Engineer: The target is a YigZ family protein from Weissella: MVEPYITIAPDTFTFEQVLKKSRFIVDLKRVSSEDEARDFIASIKKLHPKANHHVWAYTLGPNMEVQRASDDGEPSGTAAGPMLEVIKNNELHDIVVVQTRYFGGIKLGAGGLIRAYAGTLAQAVEAAQRVERIEQLLVAIRVDYAQLESLQYWLTQNAYLTHDISYAEQVTLQVAVDQNVFDQFEQDILEQTKGRTQLIKIAPTWIEVPYLRSVNGQTRTRR

The starting minibinder is: RSMAEVARAVAYDVMVLSDDPREIERLVREYVGEVPPGDRLEFAERMERGSDDQARENPGWAEVLAKVRRAADAEAARLRRS

Here is the predicted structure of the unmutated complex.
């Protein structure tokens, strides 16, 4: 079982600020492969062909097995490294970041560049919609139509997520269940349906729940 | 990740977000407040050491990290009085 991990919501997120007349534009995107990350980097370079720099970093995999970054012509140690540190400090997986700079005529110095690149990314991460990905077991539950309304009500009241419902001679619900509670879930479903059901473990699946720092204060500081 | 590792990571994030002492105090209190109540004092104390560690690795940022350290020390003192 893979530990839960943090990423951003699937949509591309953009954040921009101006520091000493330079524009710093952060583009964040969820990616699942290096090819997707490279495609996104290329697309941002095409979007900003006259920008002075397109600094990028990406991390992939539940254990951040892949970590890549490029300063794209900024002085060594001022952009890519600091940005990757922000990504790792926020435990962000499956993400590509491109930060585009349009030089505004005022030099920032090495310390100023670090603050600009890392600080702009940190602000973008705070503003982005983050999710926690949790591995669960996908379970198919087959019931008669007469039982559907009461079963759906019970699932909702007990905070189970219905992944899919298909309607044929019987109704099949696909429900994501934490493997640690599967045995209890199975007993509860049999009781709820008076044994008139069929449960089948299908496969591991991923669910995504909102990551809200103020609501879930455990995600940054817990062991 | 250990509490010490998290505290060091948080010190880095505060360092790159602000050099204003008032904003640094607000950020430190916010991060400490995300920790379960029983661990908050220890976390604040670990941020003091985490700030010192970051200052060694980033000597050009020592002045900002001294502000982070002072904010962490103030928060630890506040928690001891509670």
């Amino acid at each position: 079982m893979v530990e839960p991990y943090i990423t951003i919501a699937p949509d591309t997120f953009t954040f921009e600020q101006v520091l000493k007349k330079s524009r710093f534009i952060v583009d964040l995107k969820r990616v699942s492969s290096e090819d997707e990350a490279r495609d996104f980097i290329a697309s941002i370079k095409k979007l900003h062909p006259k920008a002075n720099h397109h600094v990028w970093a990406y991390t992939l995999g539940p254990n951040m097995e892949v970590q890549r970054a490029s300063d794209d012509g900024e002085p060594s140690g001022t952009a890519a490294g600091p940005m990757l540190e922000v990504i790792k400090n926020n435990e962000l997986h499956d993400i590509v970041v491109v930060q585009t700079r349009y030089f505004g005529g005022i030099k920032l110095g090495a310390g100023g560049l670090i603050r600009a690149y890392a600080g702009t990314l940190a602000q973008a991460v705070e503003a982005a919609q983050r999710v926690e990905r949790i591995e669960q077991l996908l379970v198919a539950i087959r019931v008669d139509y007469a039982q559907l309304e009461s079963l759906q009500y019970w699932l909702t009241q007990n905070a189970y997520l219905t992944h899919d419902i298909s309607y044929a001679e019987q109704v099949t619900l696909q429900v994501a269940v934490d493997q640690n509670v599967f045995d209890q879930f199975e007993q509860d479903i049999l009781e709820q349906t008076k044994g008139r059901t069929q449960l089948i473990k299908i496969a591991p699946t991923w669910i995504e729940v909102p990551y809200l720092r103020s609501v879930n204060g455990q995600t940054r500081t817990r062991r | 990740r250990s509490m010490a590792e998290v505290a060091r990571a948080v010190a880095y994030d505060v360092m790159v977000l602000s050099d204003d002492p008032r904003e640094i105090e607000r950020l430190v209190r916010e991060y400490v407040g995300e920790v379960p109540p029983g661990d908050r004092l220890e976390f604040a104390e670990r941020m003091e050491r985490g700030s010192d560690d970051q200052a060694r690795e980033n000597p050009g940022w020592a002045e900002v990290l001294a502000k982070v350290r002072r904010a962490a020390d103030a928060e630890a003192a506040r928690l001891r009085r509670s």

Analyst: All structures and binding outcomes here are computed predictions, not measurements.

Engineer: What does Y12F, in the binder's first helix, do?

Analyst: The modelled interaction gets much stronger. With Tyr12 the binder has no reliable placement, whereas Phe12 rests against the target's Pro82, Glu85, Val86 and Ala118. The rings differ only by a hydroxyl, which is probably costly to bury on this largely nonpolar patch. This mutant becomes the template, the design on which further edits are made.

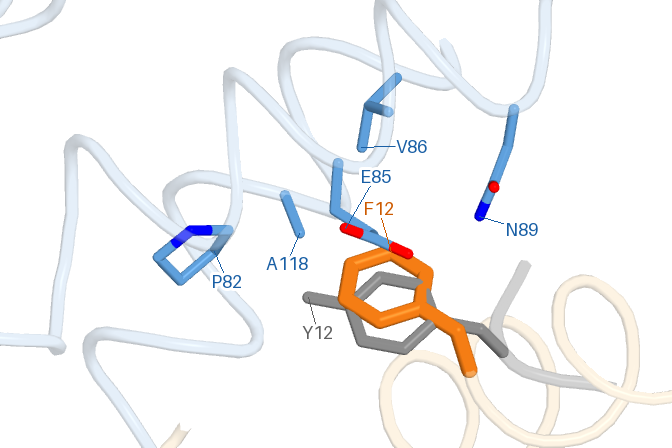
Y12F with target Pro82, Glu85, Val86, Asn89 and Ala118, showing the old side chain in gray, the new in orange and the target's residues in blue. These views use one predicted model apiece and draw its polar contacts as dashes; the text goes by what most predictions agree on, which may be fewer bonds.

Engineer: And A4D, earlier in that helix?

Analyst: It scores far below the template. Neither alanine nor aspartate keeps a contact with the target, yet the binder shifts. Aspartate may suit the helix less well, but the contacts don't explain the loss.

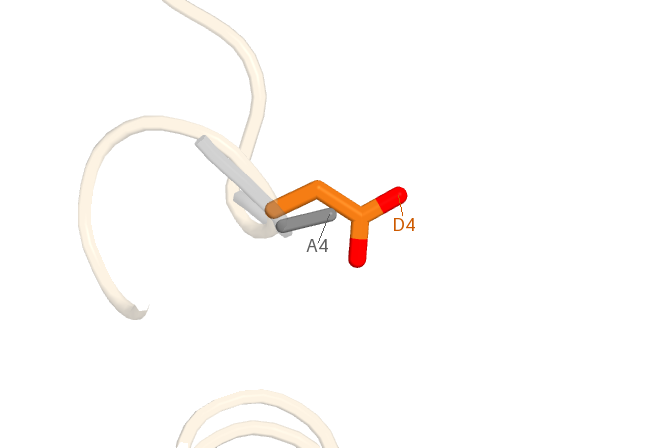
A4D, with no target residue near enough to draw.

Engineer: How about R1M, at the binder's N-terminus?

Analyst: That mutant is predicted to bind worse. Arg1 hydrogen-bonds to the backbone of target Asn89 and forms a salt bridge with target Glu91. Methionine still leans on Glu91 but makes neither polar link, which likely accounts for the drop. Arg1 stays.

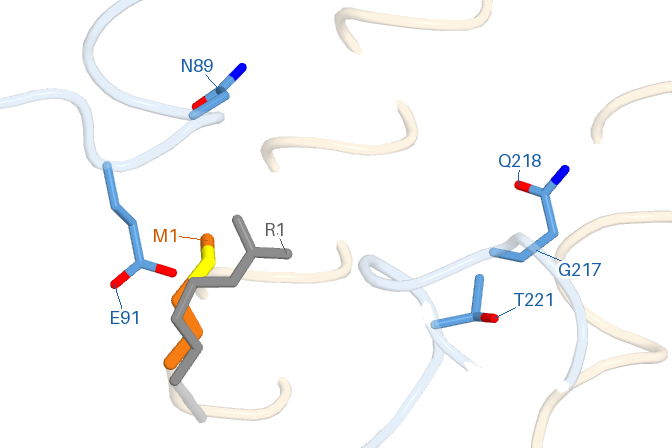
R1M with target Asn89, Glu91, Gly217, Gln218 and Thr221.

Engineer: What happens with W61F, in helix 4?

Analyst: The calculation strongly disfavors it. Trp61 hydrogen-bonds to the backbone of target Gly77 and covers target Gly81, Pro82, Glu85 and Ile114. Phenylalanine, smaller and lacking the indole NH, meets only Gly111 and Ile114 as the binder moves. Binder Met15, Val16 and Glu34 pick up contacts, but Phe12 loses target Pro82. Tryptophan seems to fix the binder's position, and it is kept.

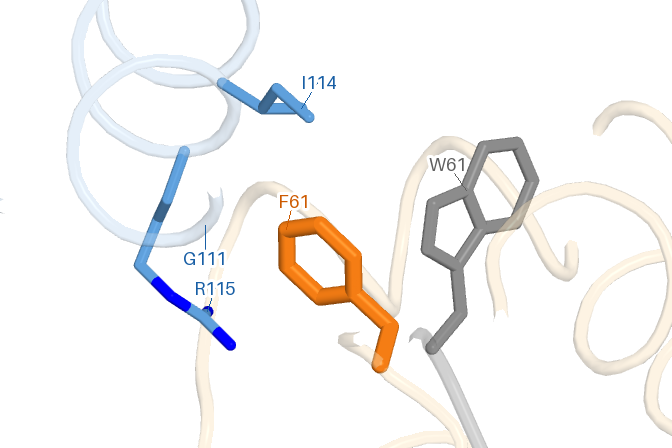
W61F with target Gly111, Ile114 and Arg115, the template overlaid on the mutant's pose.

Engineer: What about L17F, in helix 1?

Analyst: Predicted binding is far weaker, and the binder can no longer be placed with confidence. Leu17 has no lasting contact with the target, so the bulkier ring may instead upset the binder's own packing.

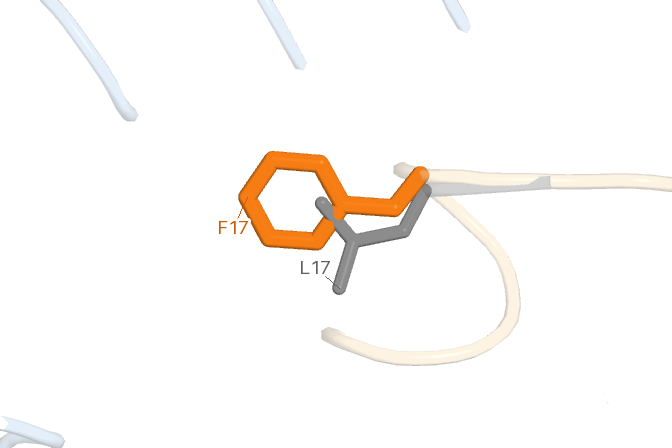
L17F overlaid on the template's pose, with no target residue in range.

Engineer: And S18H, in the loop after that helix?

Analyst: It is computed to be highly unfavorable. Ser18 just grazes target Arg115, while His18 finds no steady partner and the binder docks differently. So faint a contact hardly explains this; perhaps the loop needs a small residue.

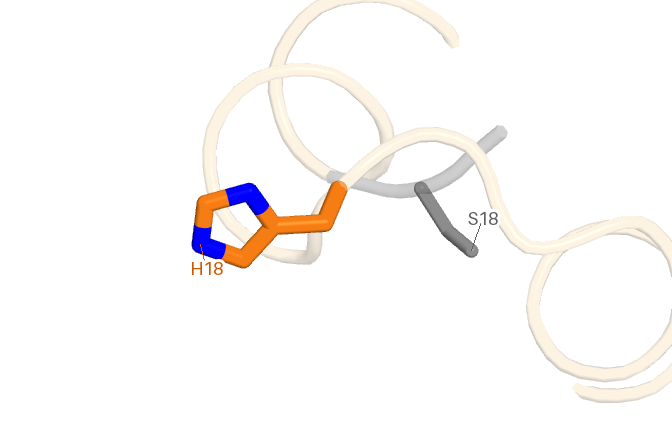
S18H, the template overlaid on the mutant's pose, with no target residue nearby.

Engineer: How does S2A, just before helix 1, fare?

Analyst: It scores far lower. Ser2 holds no contact with the target, yet Ala2 leaves the docking uncertain. Serine often caps the start of a helix, so losing a cap is one possibility, though the contacts offer no evidence.

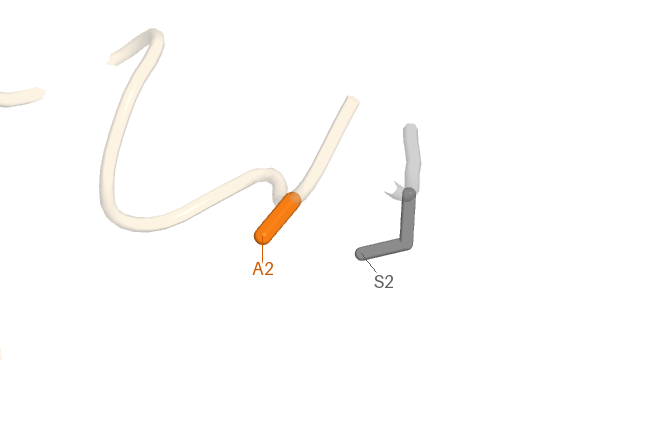
S2A overlaid on the template's pose, with no target residue close enough to show.

Engineer: What if F12N is combined with V64A, in helix 4?

Analyst: The modelled interaction gets much weaker, with no dependable pose. Phe12 loses the ring that lies on target Pro82, Glu85, Val86 and Ala118, and Val64, which only brushes target Arg115, is shortened. Polar asparagine plausibly suits the nonpolar patch poorly, but the effects of the edits can't be separated. Neither is kept.

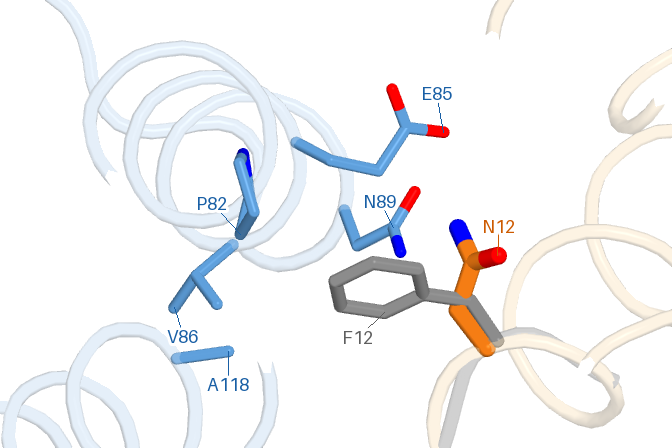
F12N overlaid on the template's pose, with target Pro82, Glu85, Val86, Asn89 and Ala118.

Engineer: And V64Y on its own?

Analyst: This mutant is predicted to bind better. Where valine scarcely reaches target Arg115, Tyr64 lies against target Gly111 and Ile114 and hydrogen-bonds to the Gly111 backbone. Glycine leaves the backbone exposed, which probably suits a long, flat side chain with a polar tip. The template now carries Y12F and V64Y.

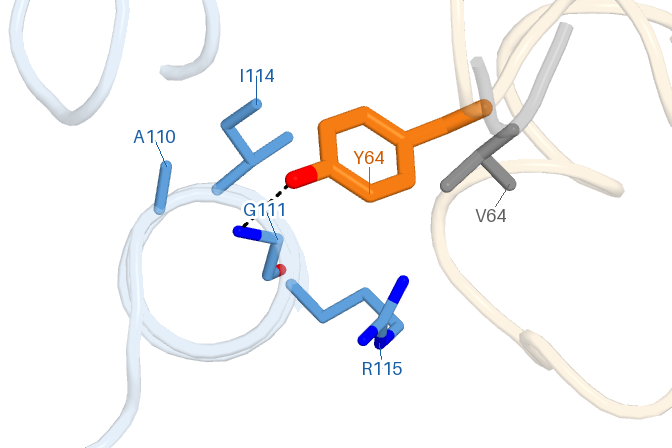
V64Y with target Ala110, Gly111, Ile114 and Arg115.

Engineer: What does R1E do to that template?

Analyst: It is heavily disfavored by the calculation. Arg1 hydrogen-bonds to the backbone of target Asn89, and with Glu1 no convincing complex forms. Glutamate's side chain can't donate that bond and may be repelled by nearby target Glu91.

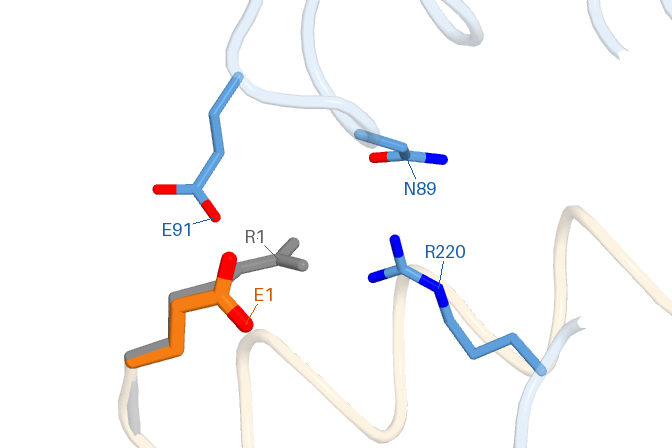
R1E overlaid on the template's pose, with target Asn89, Glu91 and Arg220.

Engineer: How about N58H, in the loop before helix 4, together with G60A, in the helix itself?

Analyst: The pair scores above the template. Asn58 has no steady partner, whereas His58 lightly touches target Glu85. Gly60 skims target Ile114, whereas Ala60 sits against target Gly77. The added methyl may fill a small gap and steady the helix, but neither edit can be credited alone. Both join the template.

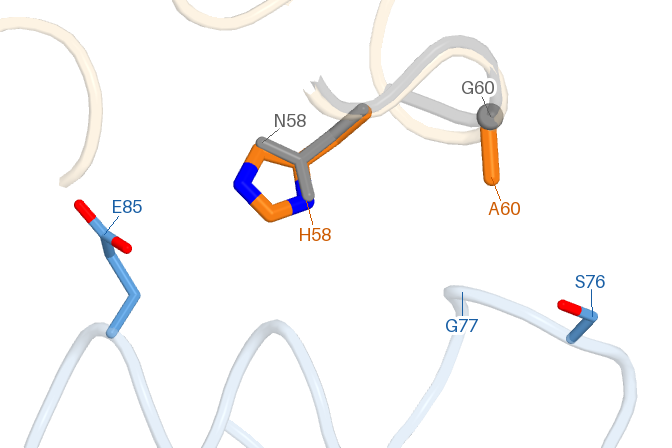
G60A and N58H with target Ser76, Gly77 and Glu85.

Engineer: What about A7V, in helix 1, with Y64V?

Analyst: Predicted binding falls sharply, and the placement becomes unreliable. Valine at 64 removes the ring that meets target Ala110, Gly111 and Ile114, along with its hydrogen bond to Gly111. Binder Ala7 makes no steady target contact. Since an earlier template docks with Val64, crowding from Val7 may contribute too, though no mutant isolates it.

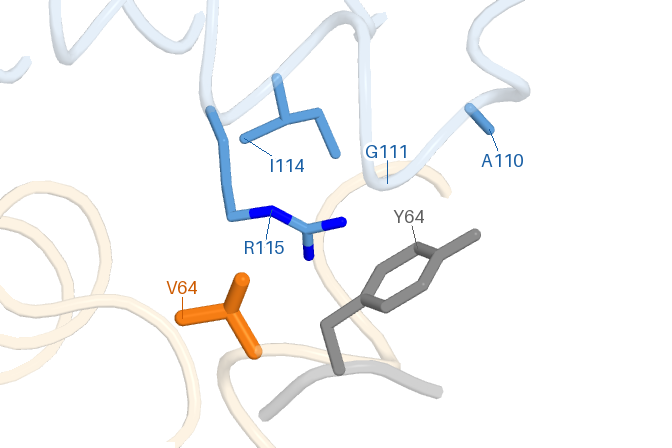
Y64V with target Ala110, Gly111, Ile114 and Arg115.

Engineer: And A9T, also in helix 1?

Analyst: The modelled interaction is essentially unchanged. Like Ala9, Thr9 rests on target Asn89, and it adds a hydrogen bond there. Meanwhile binder Arg1 stops packing against target Glu91, so gain and loss may cancel. The template keeps Ala9.

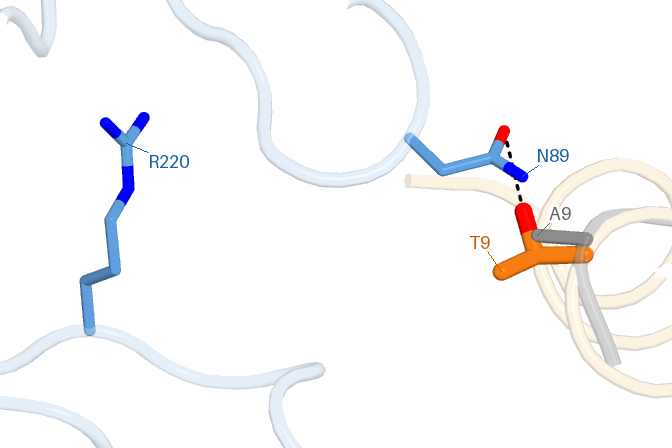
A9T with target Asn89 and Arg220.

Engineer: What comes of D19R, in the loop after helix 1?

Analyst: The mutant is predicted to bind far worse. Asp19 lies against target Arg115 and forms a salt bridge with it, while Arg19 yields no trustworthy pose. The likely cause is that attraction gives way to repulsion between positive charges.

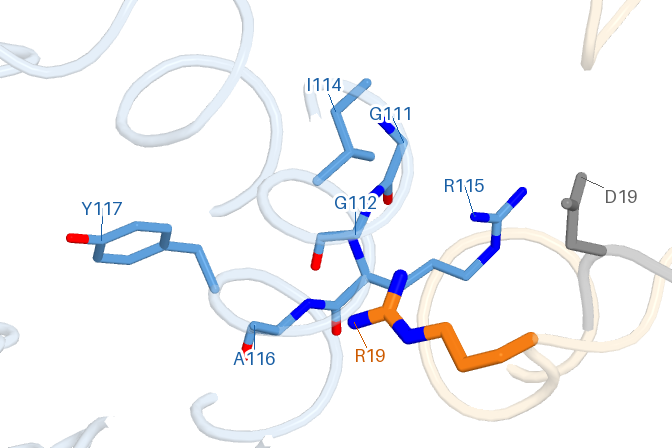
D19R overlaid on the template's pose, with target Gly111, Gly112, Ile114, Arg115, Ala116 and Tyr117.

Engineer: How does R1N do alongside D13G, in helix 1?

Analyst: Together they score below the template. Asn1 hydrogen-bonds to target Glu91 but lacks arginine's salt bridge there and its bond to the target's Asn89 backbone. Removing a like charge near target Arg220 apparently doesn't compensate. Binder Gly13 also loses aspartate's faint touch on Asn89 and may loosen the helix, so either edit could be responsible.

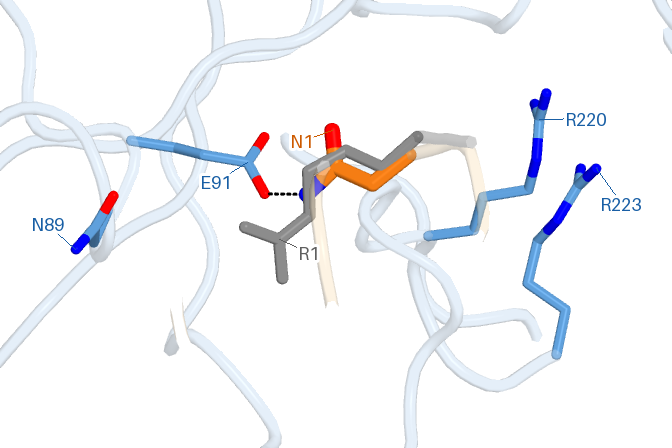
R1N with target Asn89, Glu91, Arg220 and Arg223.

Engineer: And L27Y, in helix 2?

Analyst: It is computed to be about neutral. Neither leucine nor tyrosine keeps in touch with the target, and the binder seems to have room for either. Leu27 stays.

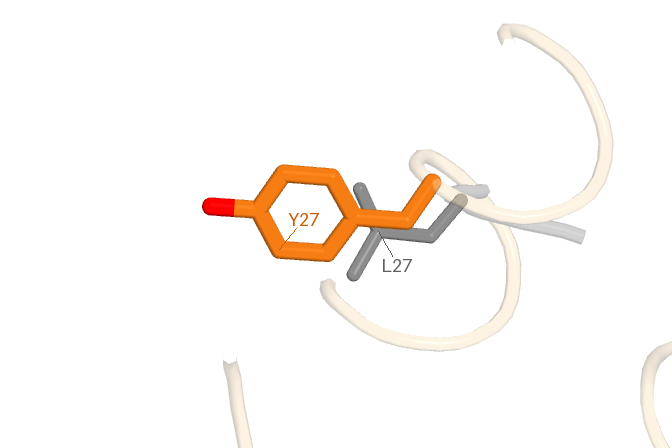
L27Y, with no target residue within drawing distance.

Engineer: What about M15Y, in helix 1, with F43Y, in helix 3?

Analyst: The calculation strongly disfavors the pair and settles on no clear pose. In the template, Met15 only grazes target Ile114 and Arg115, and Phe43 has no steady target contact. Tyr15 might crowd the interface, or Tyr43 might bury a hydroxyl inside the binder; the contacts can't tell which. Both edits are dropped.

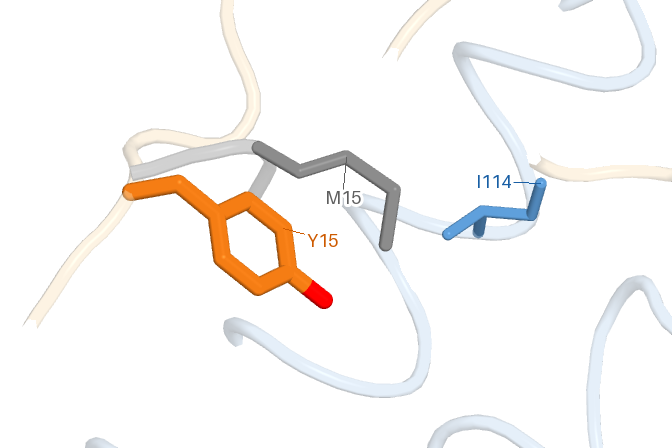
M15Y overlaid on the template's pose, with target Ile114.

Engineer: Which design comes out best overall?

Analyst: The one carrying Y12F, N58H, G60A and V64Y, which scores far above the start and has a confidently predicted interface: RSMAEVARAVAFDVMVLSDDPREIERLVREYVGEVPPGDRLEFAERMERGSDDQAREHPAWAEYLAKVRRAADAEAARLRRS

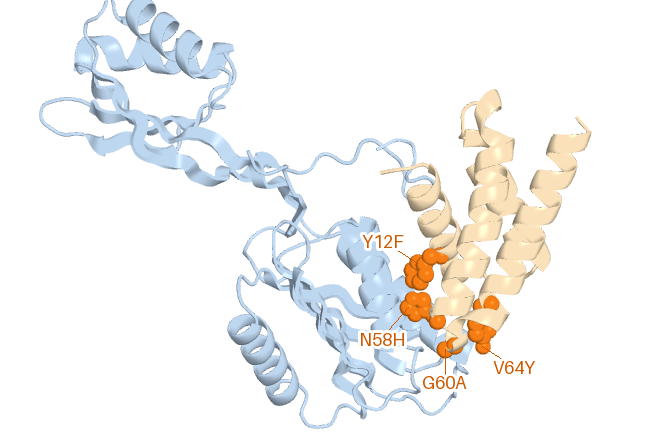
The whole final complex, with the target in pale blue, the binder in pale orange and the side chains that differ from the start as orange spheres.

Engineer: So what does this target want from a binder?

Analyst: The predictions favor aromatic side chains laid against the target's helices. Binder position 12 suits a ring without a hydroxyl, over target Pro82, Glu85, Val86 and Ala118. Binder Trp61 and Tyr64 both meet target Ile114, and they hydrogen-bond to the backbones of target Gly77 and Gly111 respectively. Smaller nonpolar residues fill in around them: binder Val6, Ala9, Val16 and Ala60 rest on target Arg220, Asn89, Ala118 and Gly77, in that order. Ala60 is favored as a pair with His58, and threonine is tolerated at 9.

Around that core, the predictions favor complementary charges, with binder Arg1 facing target Glu91 and binder Asp19 facing target Arg115. Binder Arg8 also pairs with target Glu85 in the model. The calculation disfavors reversing the charge at 1 or 19, neutralizing Arg1 and shrinking the interface aromatics. It also argues for caution at binder positions 2, 4, 17 and 18, where the edits tried sharply weaken predicted binding despite little or no contact with the target.